# A minibinder against a DUF4145 domain-containing protein

The surface this binder covers is mostly helical, with a hydrophobic stretch bordered by charged side chains and neighboring loops. It belongs to a DUF4145 domain-containing protein from Mycobacteriales, and the binder is a helical miniprotein of 94 residues. All structures and outcomes here are computed predictions, with no experimental testing behind them.

Target sequence: MRGDQLQWHPSVTETASYPDVPGHIAEAATEAYECDSDQHYRAAIMLARAVIEATAKDKGITTGTLYDKIEALATAGLIRAMIRDAAHGVRELGNEMAHGDFVDPISAEESQLVIRLMGEILNDVYQSPAAVAQAQQAAQARRQGGQQ

Starting binder: MRRRLSREALEAIARRLRDYASRTDDPEEMYLLAERPGVSLEEAIEEYVRSGGDLEDLLLMVRAARFLNPANITEADERAIEELRELAREARRR

Predicted complex (target, then binder):
């Protein structure tokens, strides 16, 4: 037996893209996804939470706790109530890890949940509105004359 | 010996992680990276590193903290990051 197929060869890091998200935020979100894919779960969670903070800041929400910022995003109509509840789940998961040392393990499931919820927030704040705006532009152009 | 960060690096890393915690400013979030009774964050980082902790994860955590506050990066922070990066690289070669 040759051992080359029996040795575990790590696949390349899985990655994600976040179109219509501001570049610096999209880059951080991609990095968070890659951290999770590489099993660097604590870093993935930390970076995903920082992405939520940066999203709030980008929308002019610069004060208050993370709780207050999530609520302000929802009040501004930038995230749906279900996504607000999911964003608080992300925040609360971090609170459960708050025993203040590095010895408590972070599960893959916890990290994957946080990464998925980050993606839902970015979709609500940036990607879905961009798609709606594009559809509205197309419909408006047809109504205004249908002729170029 | 090989899995040791200098005192200066431990202090810089701890400062960055405390800064991250303070910027999220939810009291429960402050616990995420905060000192527990009887153990400083520097001591927790030191033990994590010495006991075979995930050095790449730690490096990436420091980078996450820099994302929130890039203007606060000092020369000591850069030296600590490079020291950690080198240690992580050496651990991967083994």
């Amino acid at each position: 037996m040759r051992g080359d197929q029996l040795q575990w060869h790590p696949s390349v890091t899985e990655t994600a893209s976040y179109p219509d998200v501001p570049g610096h935020i999209a880059e951080a979100a991609t990095e968070a996804y890659e951290c999770d894919s590489d099993q660097h779960y604590r870093a993935a969670i930390m970076l995903a939470r920082a992405v939520i903070e940066a999203t709030a800041k980008d929308k002019g929400i610069t004060t208050g706790t993370l709780y207050d910022k999530i609520e302000a995003l929802a009040t501004a109509g930038l995230i749906r109530a279900m996504i607000r509840d999911a964003a608080h789940g992300v925040r609360e998961l971090g609170n459960e890890m708050a025993h203040g040392d590095f010895v408590d393990p972070i599960s893959a499931e916890e990290s994957q949940l946080v990464i998925r919820l980050m993606g839902e927030i970015l979709n609500d704040v940036y990607q879905s509105p961009a798609a709606v705006a594009q559809a509205q532009q197309a419909a408006q152009a047809r109504r205004q004359g249908g002729q170029q | 010996m090989r899995r040791r960060l200098s005192r200066e690096a431990l202090e810089a890393i701890a400062r960055r992680l405390r800064d991250y915690a303070s910027r999220t400013d939810d009291p429960e979030e402050m616990y995420l990276l905060a000192e527990r009774p009887g153990v400083s964050l520097e001591e927790a980082i030191e033990e994590y590193v010495r006991s075979g902790g995930d050095l790449e994860d730690l490096l990436l955590m420091v980078r996450a903290a820099r994302f929130l506050n890039p203007a606060n990066i000092t020369e000591a922070d850069e030296r600590a990051i490079e020291e950690l990066r080198e240690l992580a690289r050496e651990a991967r070669r083994r």

Each round makes substitutions in the running best, initially the starting binder, and compares the variant with it.

## The edges of the hydrophobic stretch

Round 1 pairs Asp25Ser with Leu68Trp, and predicted affinity falls. Binder loop residue Asp25 rests against target Thr65, whereas serine only grazes target Leu66. In the binder's fourth helix, Leu68 lies against target Ala50 and Glu53; tryptophan keeps Ala50 but trades Glu53 for Ala54. Binder Thr24 also loses its backbone hydrogen bond to target Leu66. Either substitution could be responsible, and neither is kept.

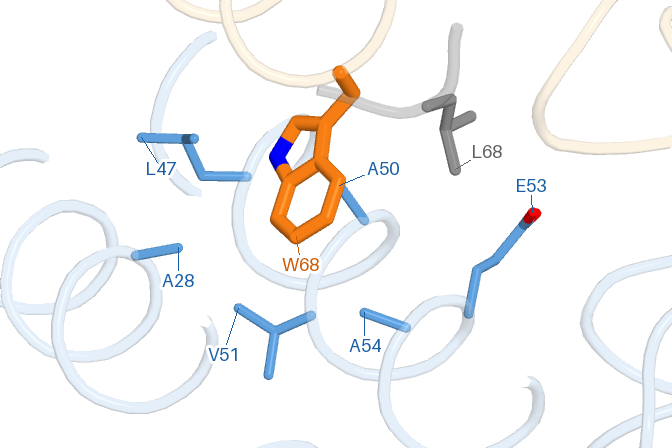
Leu68Trp near target Ala50, Glu53 and Ala54, with the old side chain gray, the new one orange and target residues blue. Each close-up shows one of several predicted models, with close polar atoms joined by dashes; the text counts only contacts that most of the models share.

Round 2 tries Leu68Tyr alone, and the modelled interaction gets weaker. The variant has no reliable placement on the target, so its contacts cannot be read. Together with the tryptophan result, this suggests that the spot beside target Ala50 suits leucine better than a large aromatic ring.

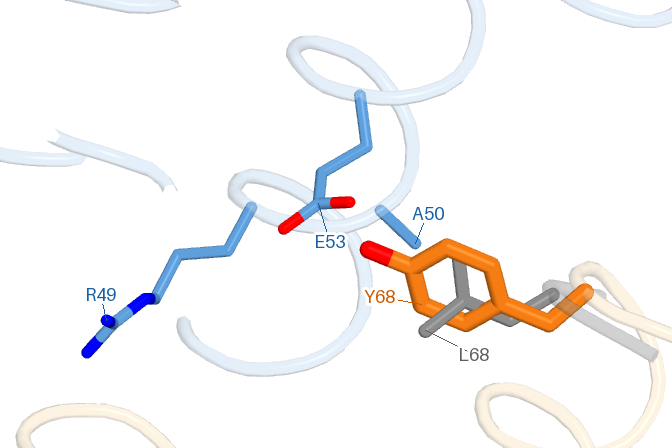
Leu68Tyr beside target Arg49, Ala50 and Glu53.

In round 3, Tyr20Leu is predicted to diminish binding sharply. Tyr20, in the binder's first helix, both leans on target Met46 and hydrogen-bonds to its backbone. The leucine variant's position is uncertain, but its side chain cannot make that bond, a plausible reason for the loss.

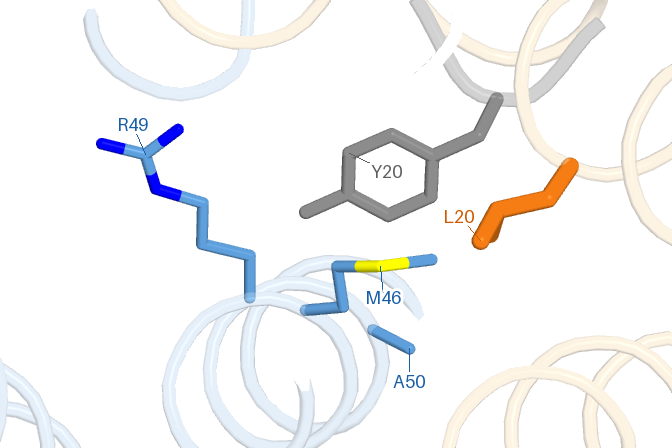
Tyr20Leu with target Met46, Arg49 and Ala50.

## The middle of the binder's fourth helix

Round 4 combines Glu35Pro with Leu60Arg, and predicted affinity rises. Binder loop residue Glu35 has no steady target contact, while proline brushes target Asp101 and Phe102. Leu60 sits against target Cys35, His40 and Ala43; arginine gives up Ala43 but adds a salt bridge to target Asp38. Binder Leu32 also gains a backbone hydrogen bond to target Arg42, and binder Tyr31 bonds to target Glu110, although the Thr24 bond disappears. This round cannot divide the credit, and both substitutions enter the running best.

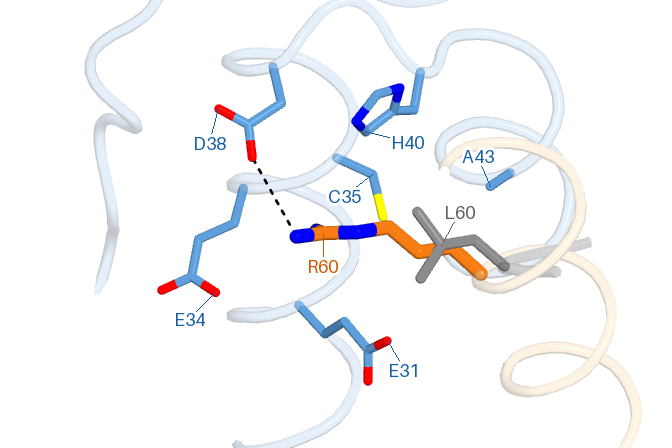
Leu60Arg among target Glu31, Cys35, Asp38, His40 and Ala43.

Arg60Ile, in round 5, is computed to be strongly unfavorable. Isoleucine touches target Cys35 and Ala43 but loses His40 and the Asp38 salt bridge, and binder Asp57 no longer bonds to the backbone of Ala43. Arginine probably suits this site because its long stem can lie along the surface while its charged tip reaches an acidic neighbor.

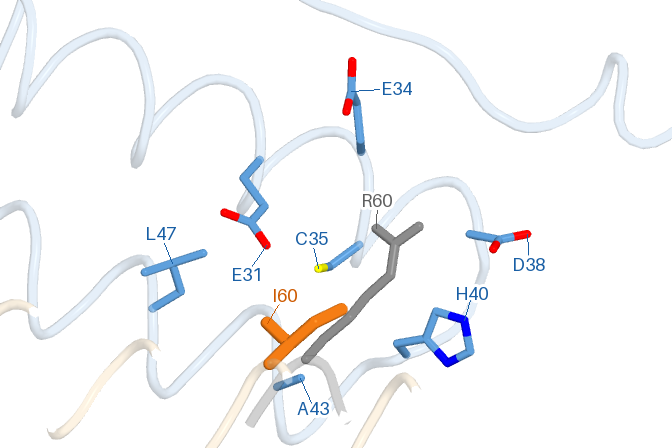
Arg60Ile with target Cys35, Asp38, His40 and Ala43.

With Met61Lys in round 6, predicted affinity falls steeply. Binder Met61 nestles among target Arg42, Ala43, Met46 and Phe102. No dependable complex emerges for lysine, which would presumably bring a positive charge into a largely nonpolar pocket next to an arginine.

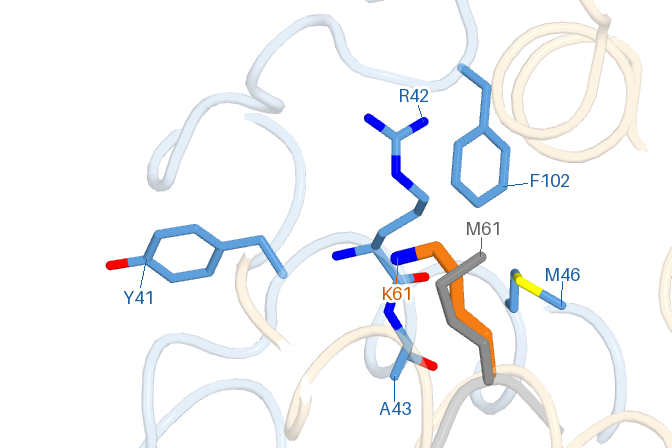
Met61Lys, overlaid on the earlier design's pose, with target Arg42, Ala43, Met46 and Phe102.

Round 7 brings Asp57Ser and Arg60Lys, and the modelled interaction gets much weaker. Binder Asp57 contacts target His40 and Arg42 and hydrogen-bonds to the backbone of Ala43, whereas serine only skims His40 and Ala43. Lysine retains arginine's contacts with target Cys35 and His40 but makes no salt bridge to Asp38. Positive charge evidently does not guarantee that pairing, though the serine could account for much of the decline.

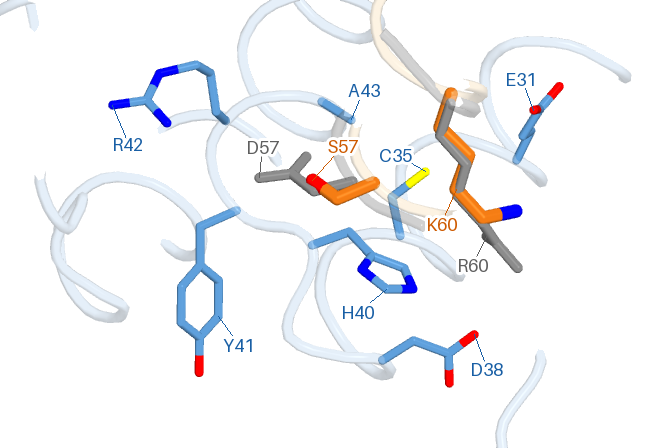
Asp57Ser and Arg60Lys near target Cys35, Asp38, His40, Arg42 and Ala43.

## Around target Phe102 and Met46

Glu47Ala and Leu58Glu, tested together in round 8, are predicted to diminish binding greatly. Glu47, in the binder's third helix, has no steady target contact at this stage, and Leu58, in the fourth, only lightly meets target Phe102. The variant cannot be placed with confidence, and such sparse contacts do not explain the result. A charge at position 58 might disturb the binder's own core.

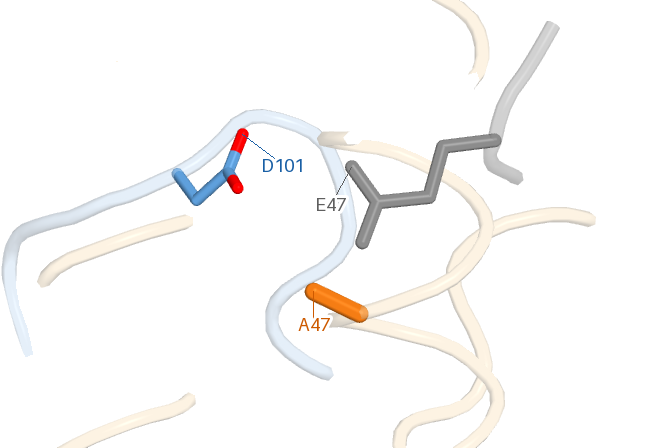
Glu47Ala, overlaid on the earlier design's pose, near target Asp101.

Round 9 introduces Ile45Ser and Ala64Asp, a pair computed to be very unfavorable. Binder Ile45 supports target Phe102, and binder Ala64 fits against target Met46 and Leu47. The variant's docking is uncertain. Serine would remove hydrophobic surface and aspartate would press a charge against nonpolar side chains, so either could do the damage.

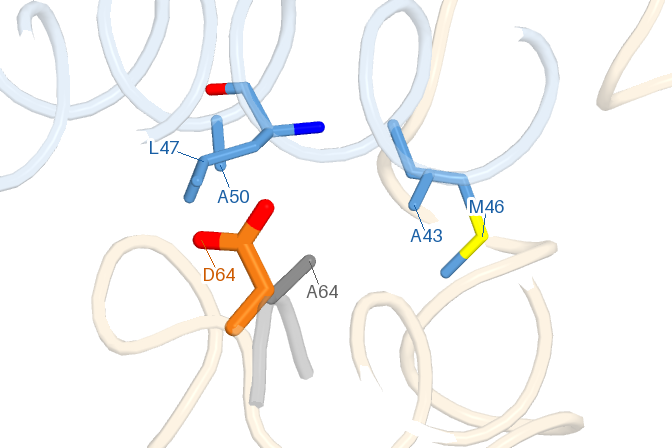
Ala64Asp, overlaid on the earlier design's pose, facing target Ala43, Met46, Leu47 and Ala50.

## The ends of the binder's second helix

Round 10 makes Tyr31His, which is predicted to boost binding. Binder Tyr31 touches target His99 and Ile106 and hydrogen-bonds to Glu110. Histidine preserves that bond while resting on target Ala98 instead. Elsewhere, binder Arg36 gains a backbone hydrogen bond with target Gly100, and binder Arg60 now pairs with target Glu31. The smaller ring may let the neighboring loops settle together more closely. His31 joins the running best.

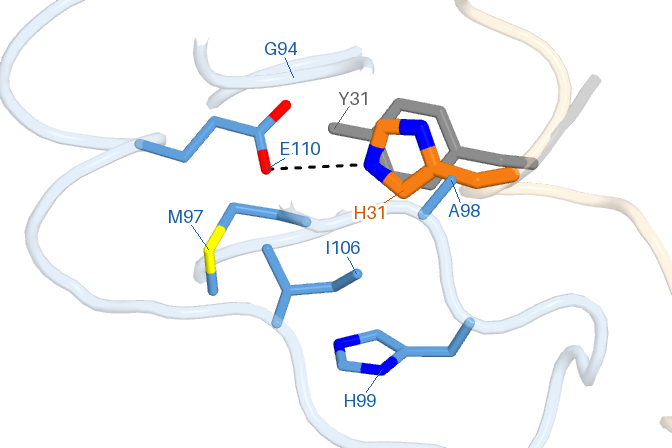
Tyr31His among target Ala98, His99, Ile106 and Glu110.

Asp26Glu follows in round 11, and predicted affinity drops a long way. Binder loop residue Asp26 lies against target Thr65 and forms a salt bridge with Arg91. Glutamate loses both and meets target Leu66, while the binder's backbone bonds to target Gly100 and Phe102 vanish. Since the charge is unchanged, the extra methylene probably spoils a precise fit.

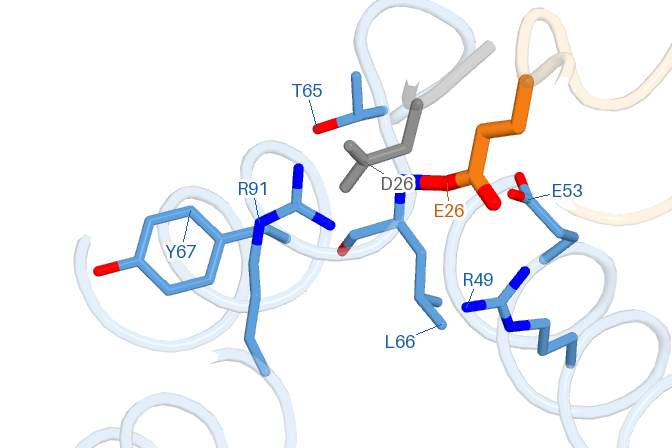
Asp26Glu near target Thr65, Leu66 and Arg91.

## The target's acidic patch and Phe102 loop

In round 12, Ala44Ile with Arg60Gln makes the modelled interaction far weaker. Position 44, in the binder's third helix, touches target Phe102 with either side chain, but binder Leu41 loses its contact with that ring. Glutamine stays against target Cys35 without arginine's salt bridge to Glu31. Crowding, the missing charge or both may be at work.

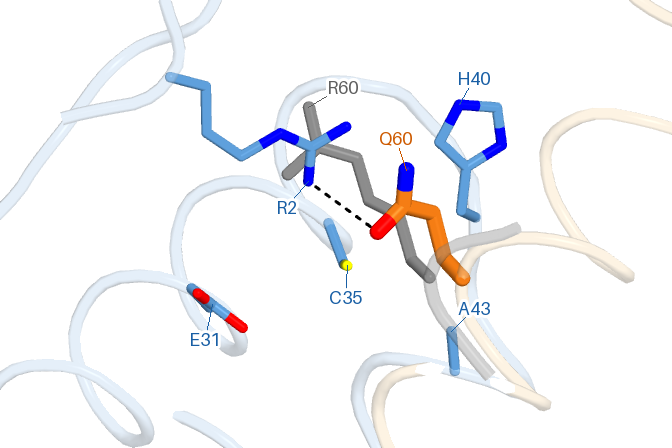
Arg60Gln with target Glu31, Cys35, His40 and Ala43.

Round 13, Pro37Met plus Arg60Val, is likewise computed to be strongly unfavorable. Binder loop position 37 makes no steady target contact before or after. Valine touches target Cys35 and Ala43 but cannot pair with Glu31. That echoes the isoleucine result, although removing the proline could also loosen the loop.

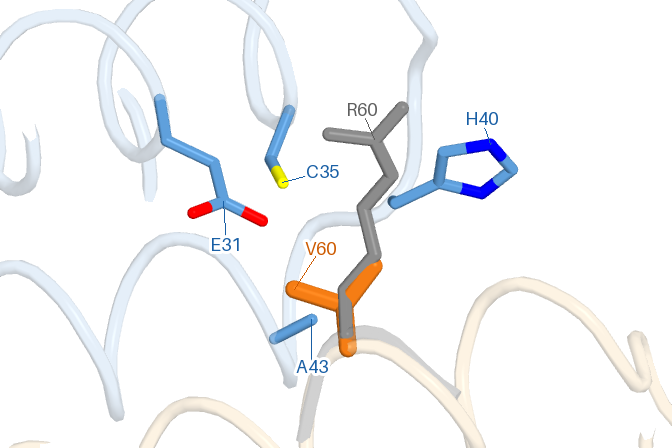
Arg60Val beside target Glu31, Cys35, His40 and Ala43.

Ala34Lys and Ala44Ser, in round 14, leave predicted affinity essentially unchanged. Binder loop position 34 hydrogen-bonds to target Phe102 from backbone to backbone, which lysine also manages. Serine, nearly as small as alanine, maintains the contact from position 44 to Phe102. The running best keeps both alanines.

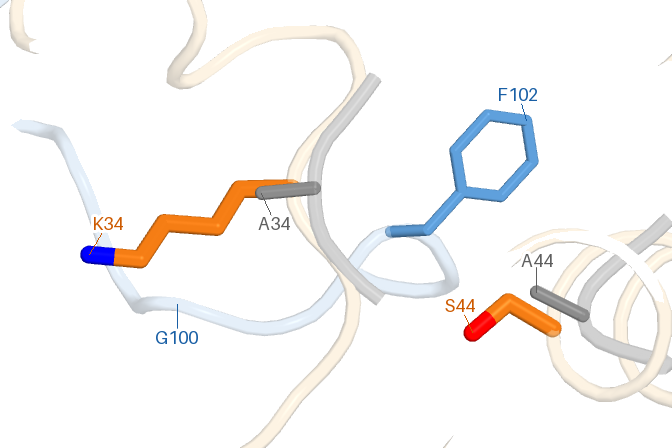
Ala34Lys and Ala44Ser near target Gly100 and Phe102.

## Target Arg91 and the Met46 pocket

Round 15 tests Asp26Thr, and predicted affinity falls sharply. The variant has no trustworthy binding position, but neutral threonine could not reproduce aspartate's salt bridge to target Arg91. Taken with the glutamate result, this suggests that the site needs both negative charge and short reach.

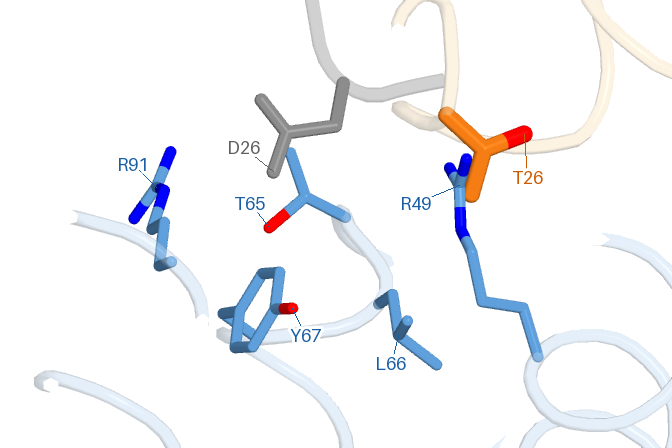
Asp26Thr, overlaid on the earlier design's pose, with target Thr65, Leu66 and Arg91.

Met61Val, in round 16, is predicted to diminish binding. Valine retains methionine's contacts with target Arg42, Ala43 and Met46 but does not reach Phe102, and binder Arg36 loses its bond to target Gly100. The penalty is milder than lysine's, consistent with a pocket that prefers a nonpolar side chain long enough to fill it.

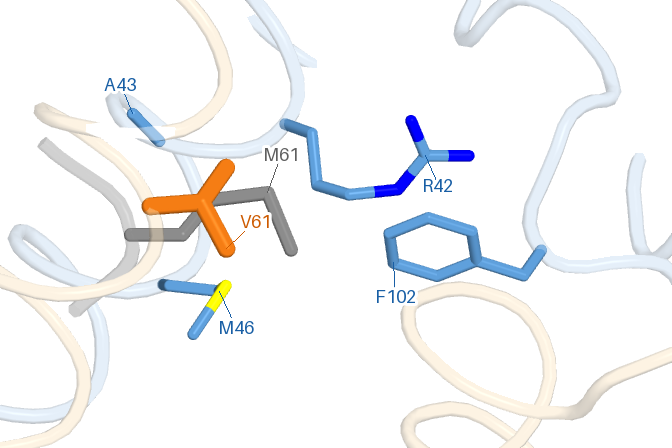
Met61Val among target Arg42, Ala43, Met46 and Phe102.

## What this target wants from a binder

The best design overall comes from round 10 and carries Tyr31His, Glu35Pro and Leu60Arg. Its predicted binding is much stronger than the starting binder's, and its interface is modelled with confidence.

Final binder: MRRRLSREALEAIARRLRDYASRTDDPEEMHLLAPRPGVSLEEAIEEYVRSGGDLEDLLRMVRAARFLNPANITEADERAIEELRELAREARRR

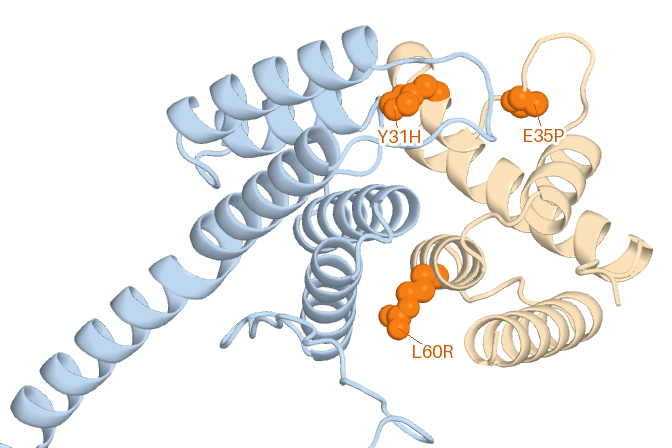
The final complex, with the target pale blue, the binder pale orange and side chains that differ from the start as orange spheres.

The predictions favor a nonpolar center over target Met46, Leu47, Ala50 and Phe102: a long, uncharged methionine at binder position 61, leucine at 68 and, on evidence from paired substitutions, Ile45 and a small residue at 44 and 64. Binder Phe67 also covers much of this surface, though it is never varied.

Around that center, they favor polar groups with the right reach. Binder Tyr20 bonds to the backbone of target Met46, Asp26 pairs with target Arg91, His31 bonds to target Glu110, and Arg60 reaches target Glu31 or Asp38. Binder Asp57 and Pro35 belong to this design too, but their separate contributions are unresolved.

The predictions argue against charges in the nonpolar center, large aromatic rings at binder position 68, losing the tyrosine at 20, and replacing Arg60 with a short hydrophobic residue. Even a conservative substitution can be costly, as lengthening Asp26 by a single carbon shows.